# A minibinder against a bacterial toxin

The target is a bacterial toxin, or possibly one domain of it, and the binder is a 92-residue miniprotein. Every structure here is a computed model, and every effect on binding is inferred from those models rather than measured.

Target sequence: MKVKYFDWNREKSVLLKKKRGVSFEELVNVIIEGGLLDIIDHPNKEKFSNQQVFVIEFDDYIYLIPFVEDKEKYFLKTLYPSRKMTKIYLIERRKK

Starting binder: MRRRKSLFLALPVLNGRRVVVIRLDPDGRIRYYLAPREDVREFIEKFSGKDPEEFVEELAKVFKEYYGTKSRYSRRRLYRRVIRRFLRRVRR

Here is the predicted structure of the unmutated complex.
């Protein structure tokens, strides 16, 4: 069964909220509400070959959540905004 | 002993390639899942006791009602409303 739940380190989520203004809980809610735009391989394949990344639109910007997965869950590693991906997903792909 | 089944709401994301499932357990725990569409039917059937065809029909009605909105903001606002109603109805 490939149905997997989201999980993460709770203390990391608190730290990310303090440092970056956004928590894992908030971005998972965005995914639930339809803000997930893509799932891609991690750009640094040499260091993170087993990681993929959720591409999320939040507050008119792109946030990336690298994750690993096992049989039961997506384990979220960190989150960060991305200027490069904002340009790609919200500007270049939306030019019509 | 009181035995109540978990409750489920399913919403397509990524243009229907994935489905988000919201599970509310009898003890009040809420869990969020992401799955390929083809795996959700088995999951709901196994853990909710619902007829798979009834579940697929319910999902289709939700998307037909909300798919007609024209903007991402409108669709997300409608998803937010649907999720809030689901959580309110089962939060007892």
């Amino acid at each position: 069964m490939k149905v997997k739940y989201f999980d993460w380190n709770r203390e990391k989520s608190v730290l990310l909220k303090k440092k970056r203004g956004v928590s894992f809980e908030e971005l998972v809610n965005v995914i639930i509400e339809g803000g997930l735009l893509d799932i891609i391989d991690h750009p640094n394949k040499e260091k993170f070959s087993n990681q993929q990344v959720f591409v999320i639109e939040f507050d008119d910007y792109i946030y990336l959540i690298p994750f690993v997965e096992d049989k039961e869950k997506y384990f979220l590693k960190t989150l960060y905004p991305s200027r490069k991906m904002t340009k790609i997903y919200l500007i270049e792909r939306r030019k019509k | 002993m009181r035995r109540r089944k978990s409750l489920f709401l399913a919403l397509p994301v990524l243009n229907g390639r994935r489905v988000v499932v919201i599970r509310l357990d009898p003890d009040g725990r809420i869990r969020y899942y992401l799955a390929p569409r083809e795996d959700v039917r088995e999951f709901i059937e196994k853990f909710s006791g619902k007829d798979p065809e009834e579940f697929v029909e319910e999902l289709a009605k939700v998307f037909k009602e909300y798919y007609g909105t024209k903007s991402r903001y409108s669709r997300r606002r409608l998803y937010r409303r649907v999720i809030r109603r689901f959580l309110r109805r089962v939060r007892r």

The site on the toxin includes an N-terminal strand (Lys4 to Phe6), a helix (Val28 to Glu33), and the loop and strand that follow (Gly34 to Ile39). The starting binder pairs its third strand with that N-terminal strand, while its third helix reaches the toxin's Glu33 and Glu57. Each variant is built on the best design so far and compared with it, and all swaps are in the binder.

## The paired strand and its flanks

The first variant is V13I/A35G/E45R. Val13, in the first strand, grazes target Ile31 and Gly34; Ala35, in the third, rests on target Val3; and Glu45, in the first helix, has no steady partner. The combination is predicted to strengthen binding and is kept. Ile13 reaches target Leu36, while Gly35 makes only faint contact. Binder Val40 now meets target Val3, and binder Tyr32 hydrogen-bonds to target Asn29. Added hydrophobic contact may help, though no swap is isolated.

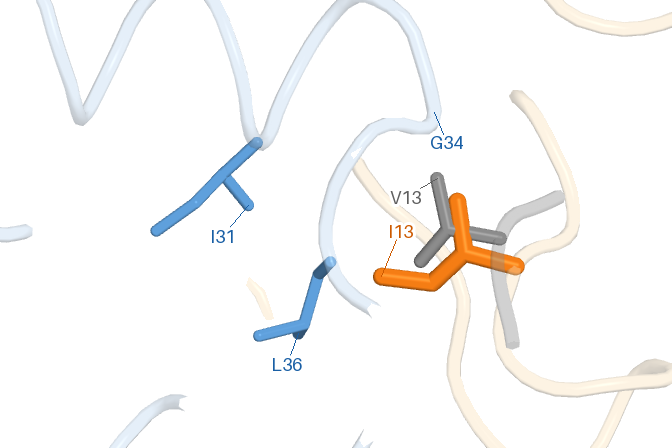
V13I beside target Ile31, Gly34 and Leu36, with the old side chain gray, the new one orange and target residues blue. Dashes in these pictures mark polar contacts in a single prediction; the text follows the consensus of the predictions, so the two can differ.

Next comes R18D/L34V/P36L. Arg18, in the second strand, brushes target Ile39, and the loop residue Pro36 brushes target Lys2. Leu34, in the third strand, hydrogen-bonds through its backbone to target Lys4 and Tyr74 and nestles against target Phe6, Phe54 and Tyr74. Predicted binding is greatly diminished, and no reliable complex forms. A shorter valine may underfill that aromatic pocket.

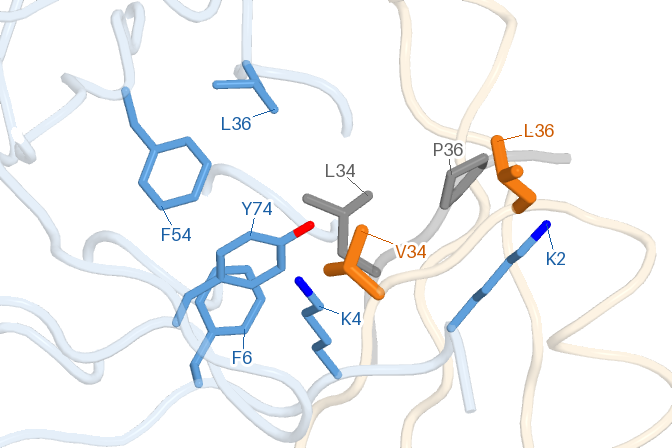
L34V and P36L with target Lys2, Lys4, Phe6, Phe54 and Tyr74.

R18Q/V20L/L34F/F43Y revisits Arg18 and Leu34, and also changes Val20, which sits against target Ile32, and Phe43, which covers target Val3 from the first helix. This set is predicted to weaken binding sharply, leaving the binder's placement uncertain. Phenylalanine may be too bulky for the pocket, although the other swaps could contribute.

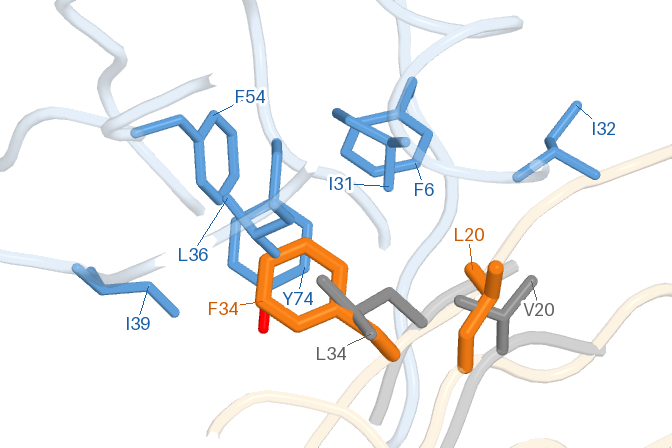
L34F and V20L among target Phe6, Ile32, Phe54 and Tyr74.

In P36E/R80E, the proline gives up its light contact with target Lys2, and Arg80, in the third helix, its salt bridge to target Glu33. A large loss of binding is predicted, with no dependable model of the complex. Glu80 would face a like charge, and losing the proline may loosen the loop.

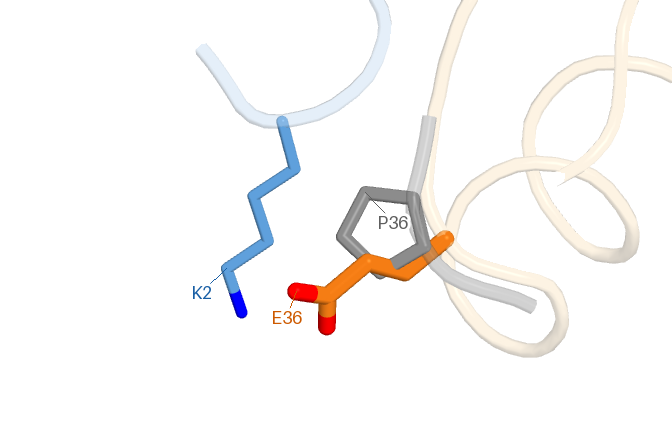
P36E near target Lys2.

Y32H/D39Q replaces a third-strand tyrosine that lies against target Phe6, Val28 and Ile32 and hydrogen-bonds to target Asn29, along with a first-helix aspartate touching target Lys2. Predicted binding is essentially unchanged, and the variant is not kept. His32 retains the hydrophobic contacts without the hydrogen bond, and Gln39 only skims the toxin's N-terminus. A smaller ring apparently covers this patch adequately.

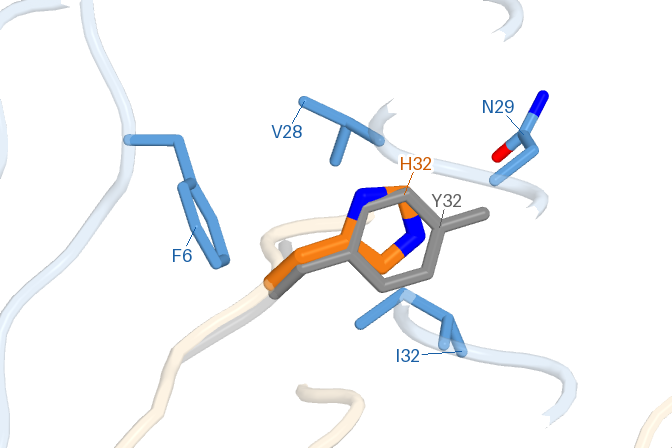
Y32H with target Phe6, Val28, Asn29 and Ile32.

R18V/L34D again removes the arginine near target Ile39 and the leucine in the aromatic pocket. The pair is predicted to diminish binding severely, and no convincing complex emerges. Burying a carboxylate among aromatic rings would be costly, which makes Asp34 the likelier cause.

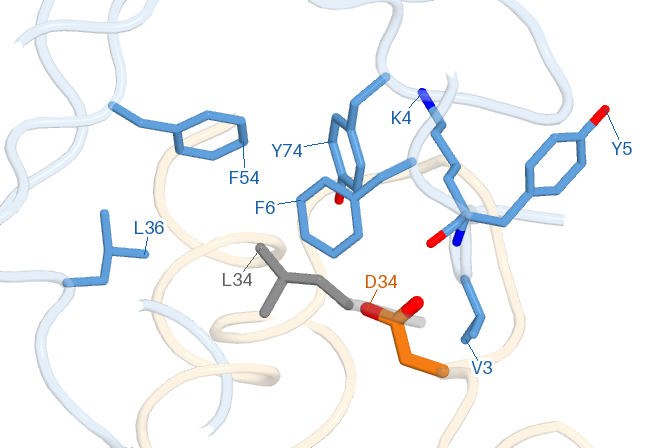
L34D, overlaid on the earlier design, with target Phe6, Phe54 and Tyr74.

With Y33I/R80L, the changes fall on a third-strand tyrosine lying along target Val3, Lys4 and Tyr5, and on the arginine paired with target Glu33. Binding is predicted to weaken greatly, with no trustworthy placement. Isoleucine lacks the ring's broad face and leucine cannot form a salt bridge, so either could be responsible.

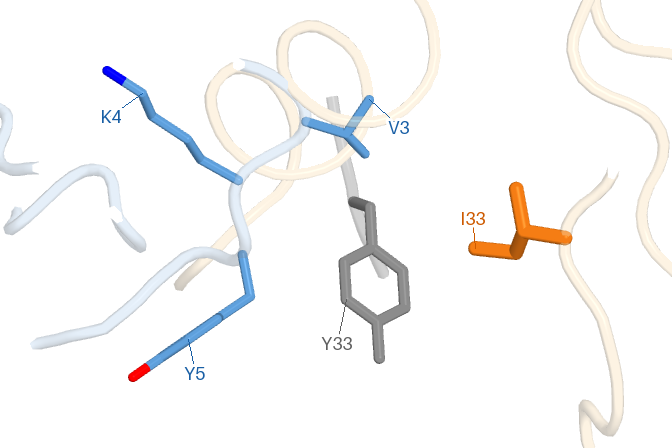
Y33I, overlaid on the earlier design, beside target Val3, Lys4 and Tyr5.

Y32Q/Y33F changes both neighboring tyrosines, one facing the toxin's helix and the other its N-terminal strand. Here the prediction is much weaker binding and no settled complex. Tyr33 loses only its hydroxyl while position 32 loses its ring, but their effects cannot be separated.

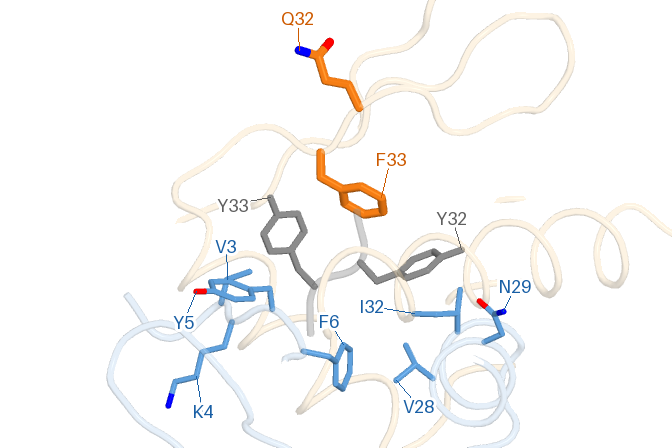
Y32Q and Y33F, overlaid on the earlier design, with target Val3 to Phe6, Val28, Asn29 and Ile32.

Y32S/L34E/Y79W alters Tyr32 at the toxin's helix, Leu34 in the pocket, and Tyr79, which leans on target Glu33 from the third helix. Together they are predicted to diminish binding heavily, and the binder finds no reliable position. Serine probably covers little of target Ile32, and glutamate would bring charge into the hydrophobic pocket.

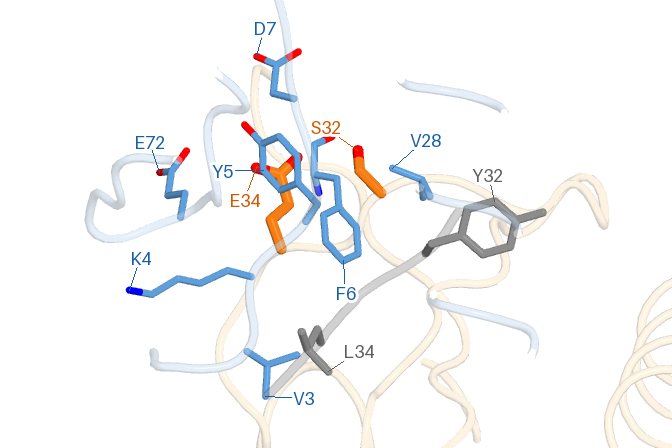
L34E and Y32S, overlaid on the earlier design, near target Lys4, Phe6 and Val28.

## The toxin's helix and the surrounding rim

Y32K/A60R/Y79L replaces the tyrosines contacting target Ile32 and Glu33, plus Ala60, a second-helix residue with no steady partner. This variant is predicted to boost binding and becomes the best design so far. Lys32 keeps the hydrogen bond to target Asn29 and the contact with target Ile32, Leu79 still meets target Glu33, and Arg60 stays off the interface. Lysine's long stem and polar tip seem to cover part of tyrosine's role, but the contacts do not explain the gain.

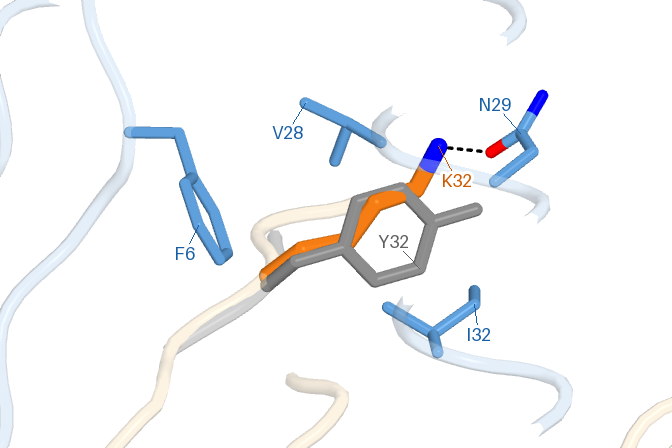
Y32K with target Phe6, Val28, Asn29 and Ile32.

In I13F/P36V, the outgoing isoleucine rests on target Gly34 and Leu36, and the proline on target Met1 and Lys2. The swaps are predicted to weaken binding markedly. The binder docks differently, and neither new residue holds a steady contact. A larger ring or a more flexible loop may upset the original fit.

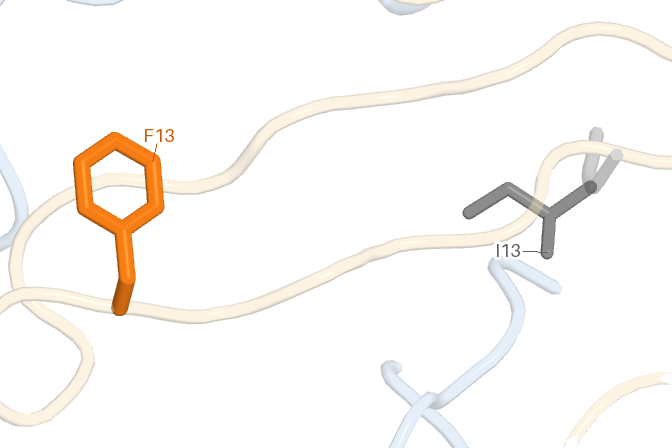
I13F, with the earlier binder superimposed on the variant and no target residue close enough to draw.

L11F/L14F/K32Y/V40N touches several regions. Leu11 grazes target Ile32, the loop residue Leu14 lies against target Leu36, Leu37 and Ile39, Lys32 meets target Asn29 and Ile32, and Val40 contacts target Val3. Predicted binding falls steeply, and no credible complex remains. Tyr32 was accommodated earlier, so suspicion falls on the bulky phenylalanines or the polar Asn40.

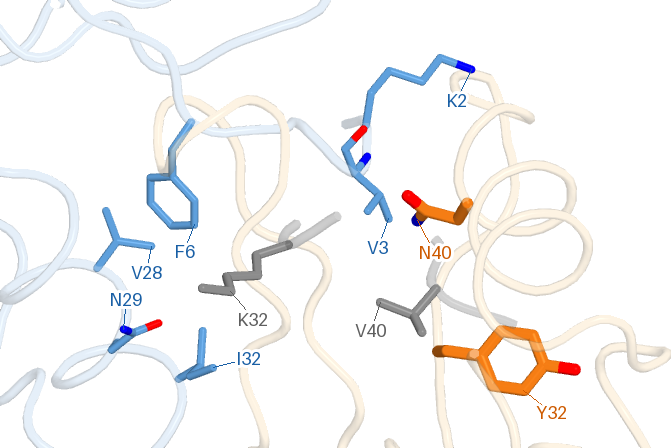
K32Y and V40N, overlaid on the earlier design, with target Val3, Phe6, Asn29 and Ile32.

V20A/F43W shrinks the residue against target Ile32 and enlarges the one over target Val3. The prediction is little change in binding, and the variant is set aside. Ala20 still touches target Ile32, and Trp43 extends to target Met1. Binder Ile13 and Lys32 also pick up target Ile31 and Val28, respectively. Both positions may have some latitude, or the effects may cancel.

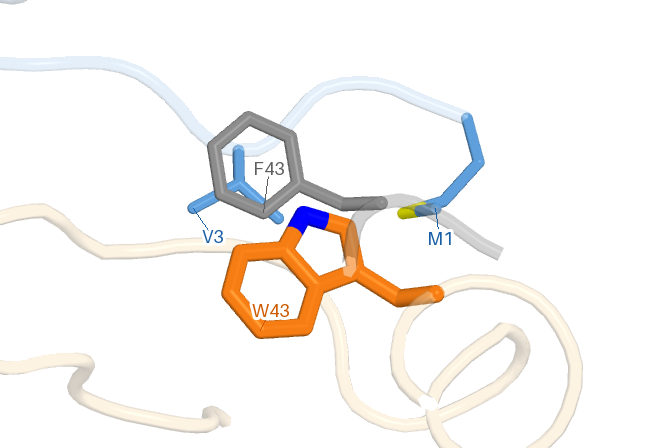
F43W beside target Met1 and Val3.

K32V/D39Q removes the lysine at target Asn29 and Ile32 and an aspartate that now hydrogen-bonds to the backbone of target Lys2. It is predicted to diminish binding substantially. Val32 contacts target Phe6, Val28 and Ile32 and makes a backbone hydrogen bond to Phe6, but the Asn29 bond is gone and Gln39 engages only faintly. Binder Leu14 loses target Ile39, and binder Arg76 loses target Gly34 and Gly35. D39Q appeared earlier without a net penalty, so valine may be shifting the binder at the expense of its flanks.

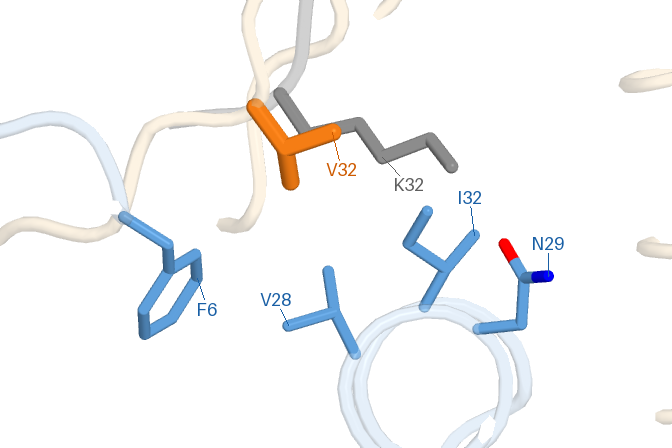
K32V with target Phe6, Val28, Asn29 and Ile32.

## The N-terminal edge and the helices behind it

F43W/F55V/R91F changes Phe43 over target Val3 and two residues without steady target contacts, Phe55 in the second helix and Arg91 in the tail. A severe weakening of binding is predicted, with no dependable complex. Since Trp43 was tolerated alongside V20A, the other swaps may be disturbing the binder's own fold.

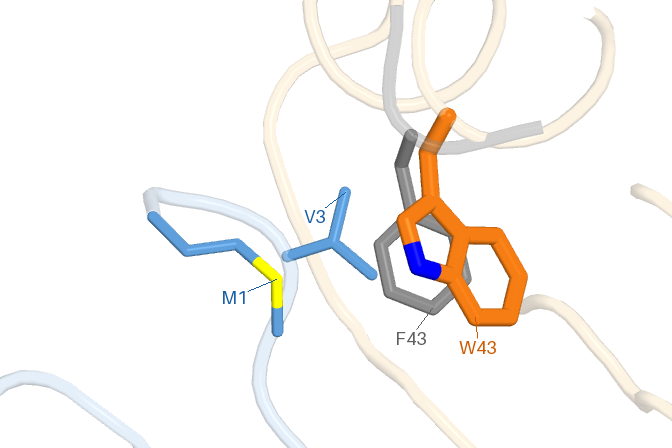
F43W with target Met1 and Val3.

V62I/F63E lies entirely in the second helix, where neither residue steadily touches the toxin. The pair is predicted to strengthen binding and is carried forward. The new side chains also stay off the interface, but binder Lys32, Phe47 and Arg72 gain contacts with target Val28, Met1 and Arg94, respectively. The effect is presumably indirect, perhaps through the arrangement of the binder's helices.

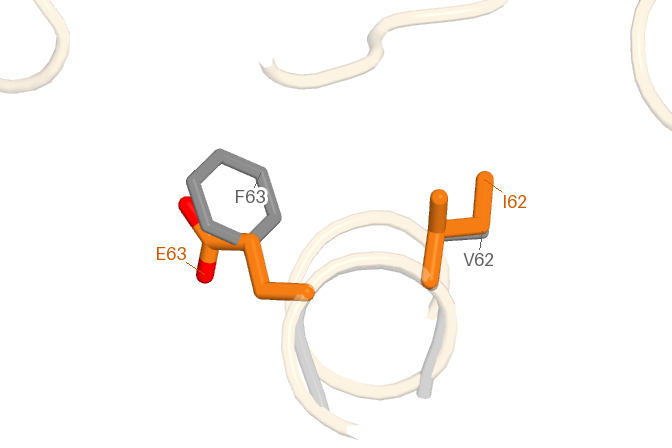
V62I and F63E, with no target residue close enough to draw.

In L11I/D39Q/S48A/P52A, Leu11 brushes target Ile32 and Asp39 bonds to the backbone of target Lys2, while Ser48 and Pro52, in the first and second helices, have no steady partner. These swaps are predicted to boost binding and are kept. Ile11 and Gln39 make only light contact, and the contacts just gained by binder Lys32, Phe47 and Arg72 disappear. The interface offers no clear explanation, though the alanines may stabilize their helices.

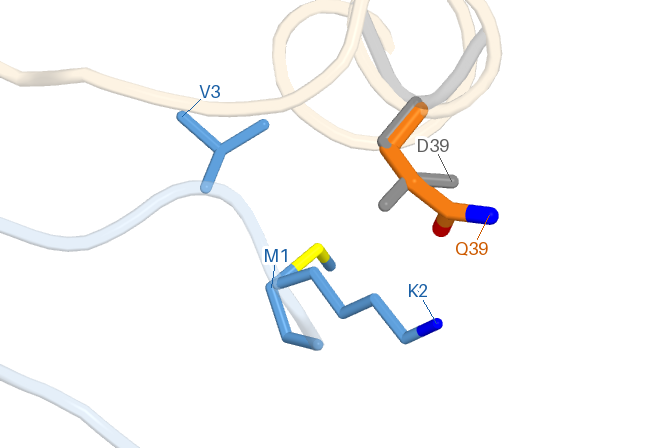
D39Q near target Met1, Lys2 and Val3.

## What the toxin asks of a binder

That last variant is the best overall, with a confidently modelled interface and far stronger predicted binding than the start. It carries L11I/V13I/Y32K/A35G/D39Q/E45R/S48A/P52A/A60R/V62I/F63E/Y79L.

Final binder: MRRRKSLFLAIPILNGRRVVVIRLDPDGRIRKYLGPREQVREFIRKFAGKDAEEFVEELRKIEKEYYGTKSRYSRRRLLRRVIRRFLRRVRR

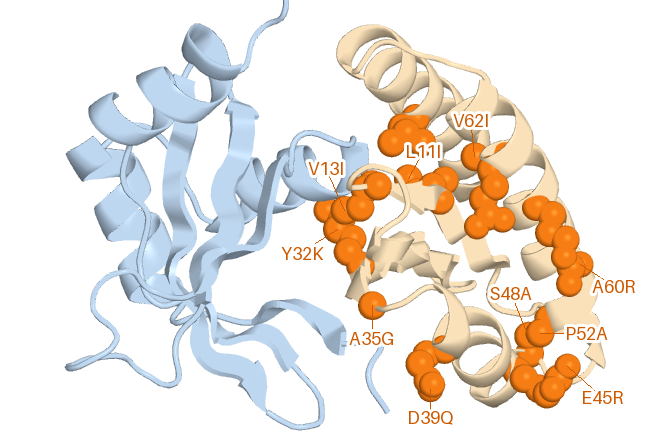
The final complex, with the target pale blue, the binder pale orange and side chains that differ from the start as orange spheres.

The predictions favor a binder strand paired with the toxin's N-terminal strand, with Leu34 in the pocket of target Phe6, Phe54 and Tyr74, Tyr33 along target Val3 to Tyr5, and Pro36 beside target Lys2. Position 32 suits lysine, tyrosine or histidine, which can lie against target Ile32 while offering a polar group.

Around that core, the models favor aliphatic Ile13 and Leu14 against target Leu36, hydrophobic residues at 20 and 83 against target Ile32, and an aromatic ring at 43 over target Val3. Arginines complement the acidic rim: binder Arg72 and Arg76 pair with target Glu57, Arg17 pairs with target Asp38, and Arg80 lies against target Glu33.

The changes to avoid are replacing binder Leu34, Tyr33, Pro36 or Arg80, putting serine, glutamine or valine at 32, and crowding positions 13 and 14 with aromatic rings. All come from variants with several swaps, so these warnings apply more firmly to the combinations than to any single residue. Positions away from the toxin deserve attention too, since swaps there alone can strengthen predicted binding.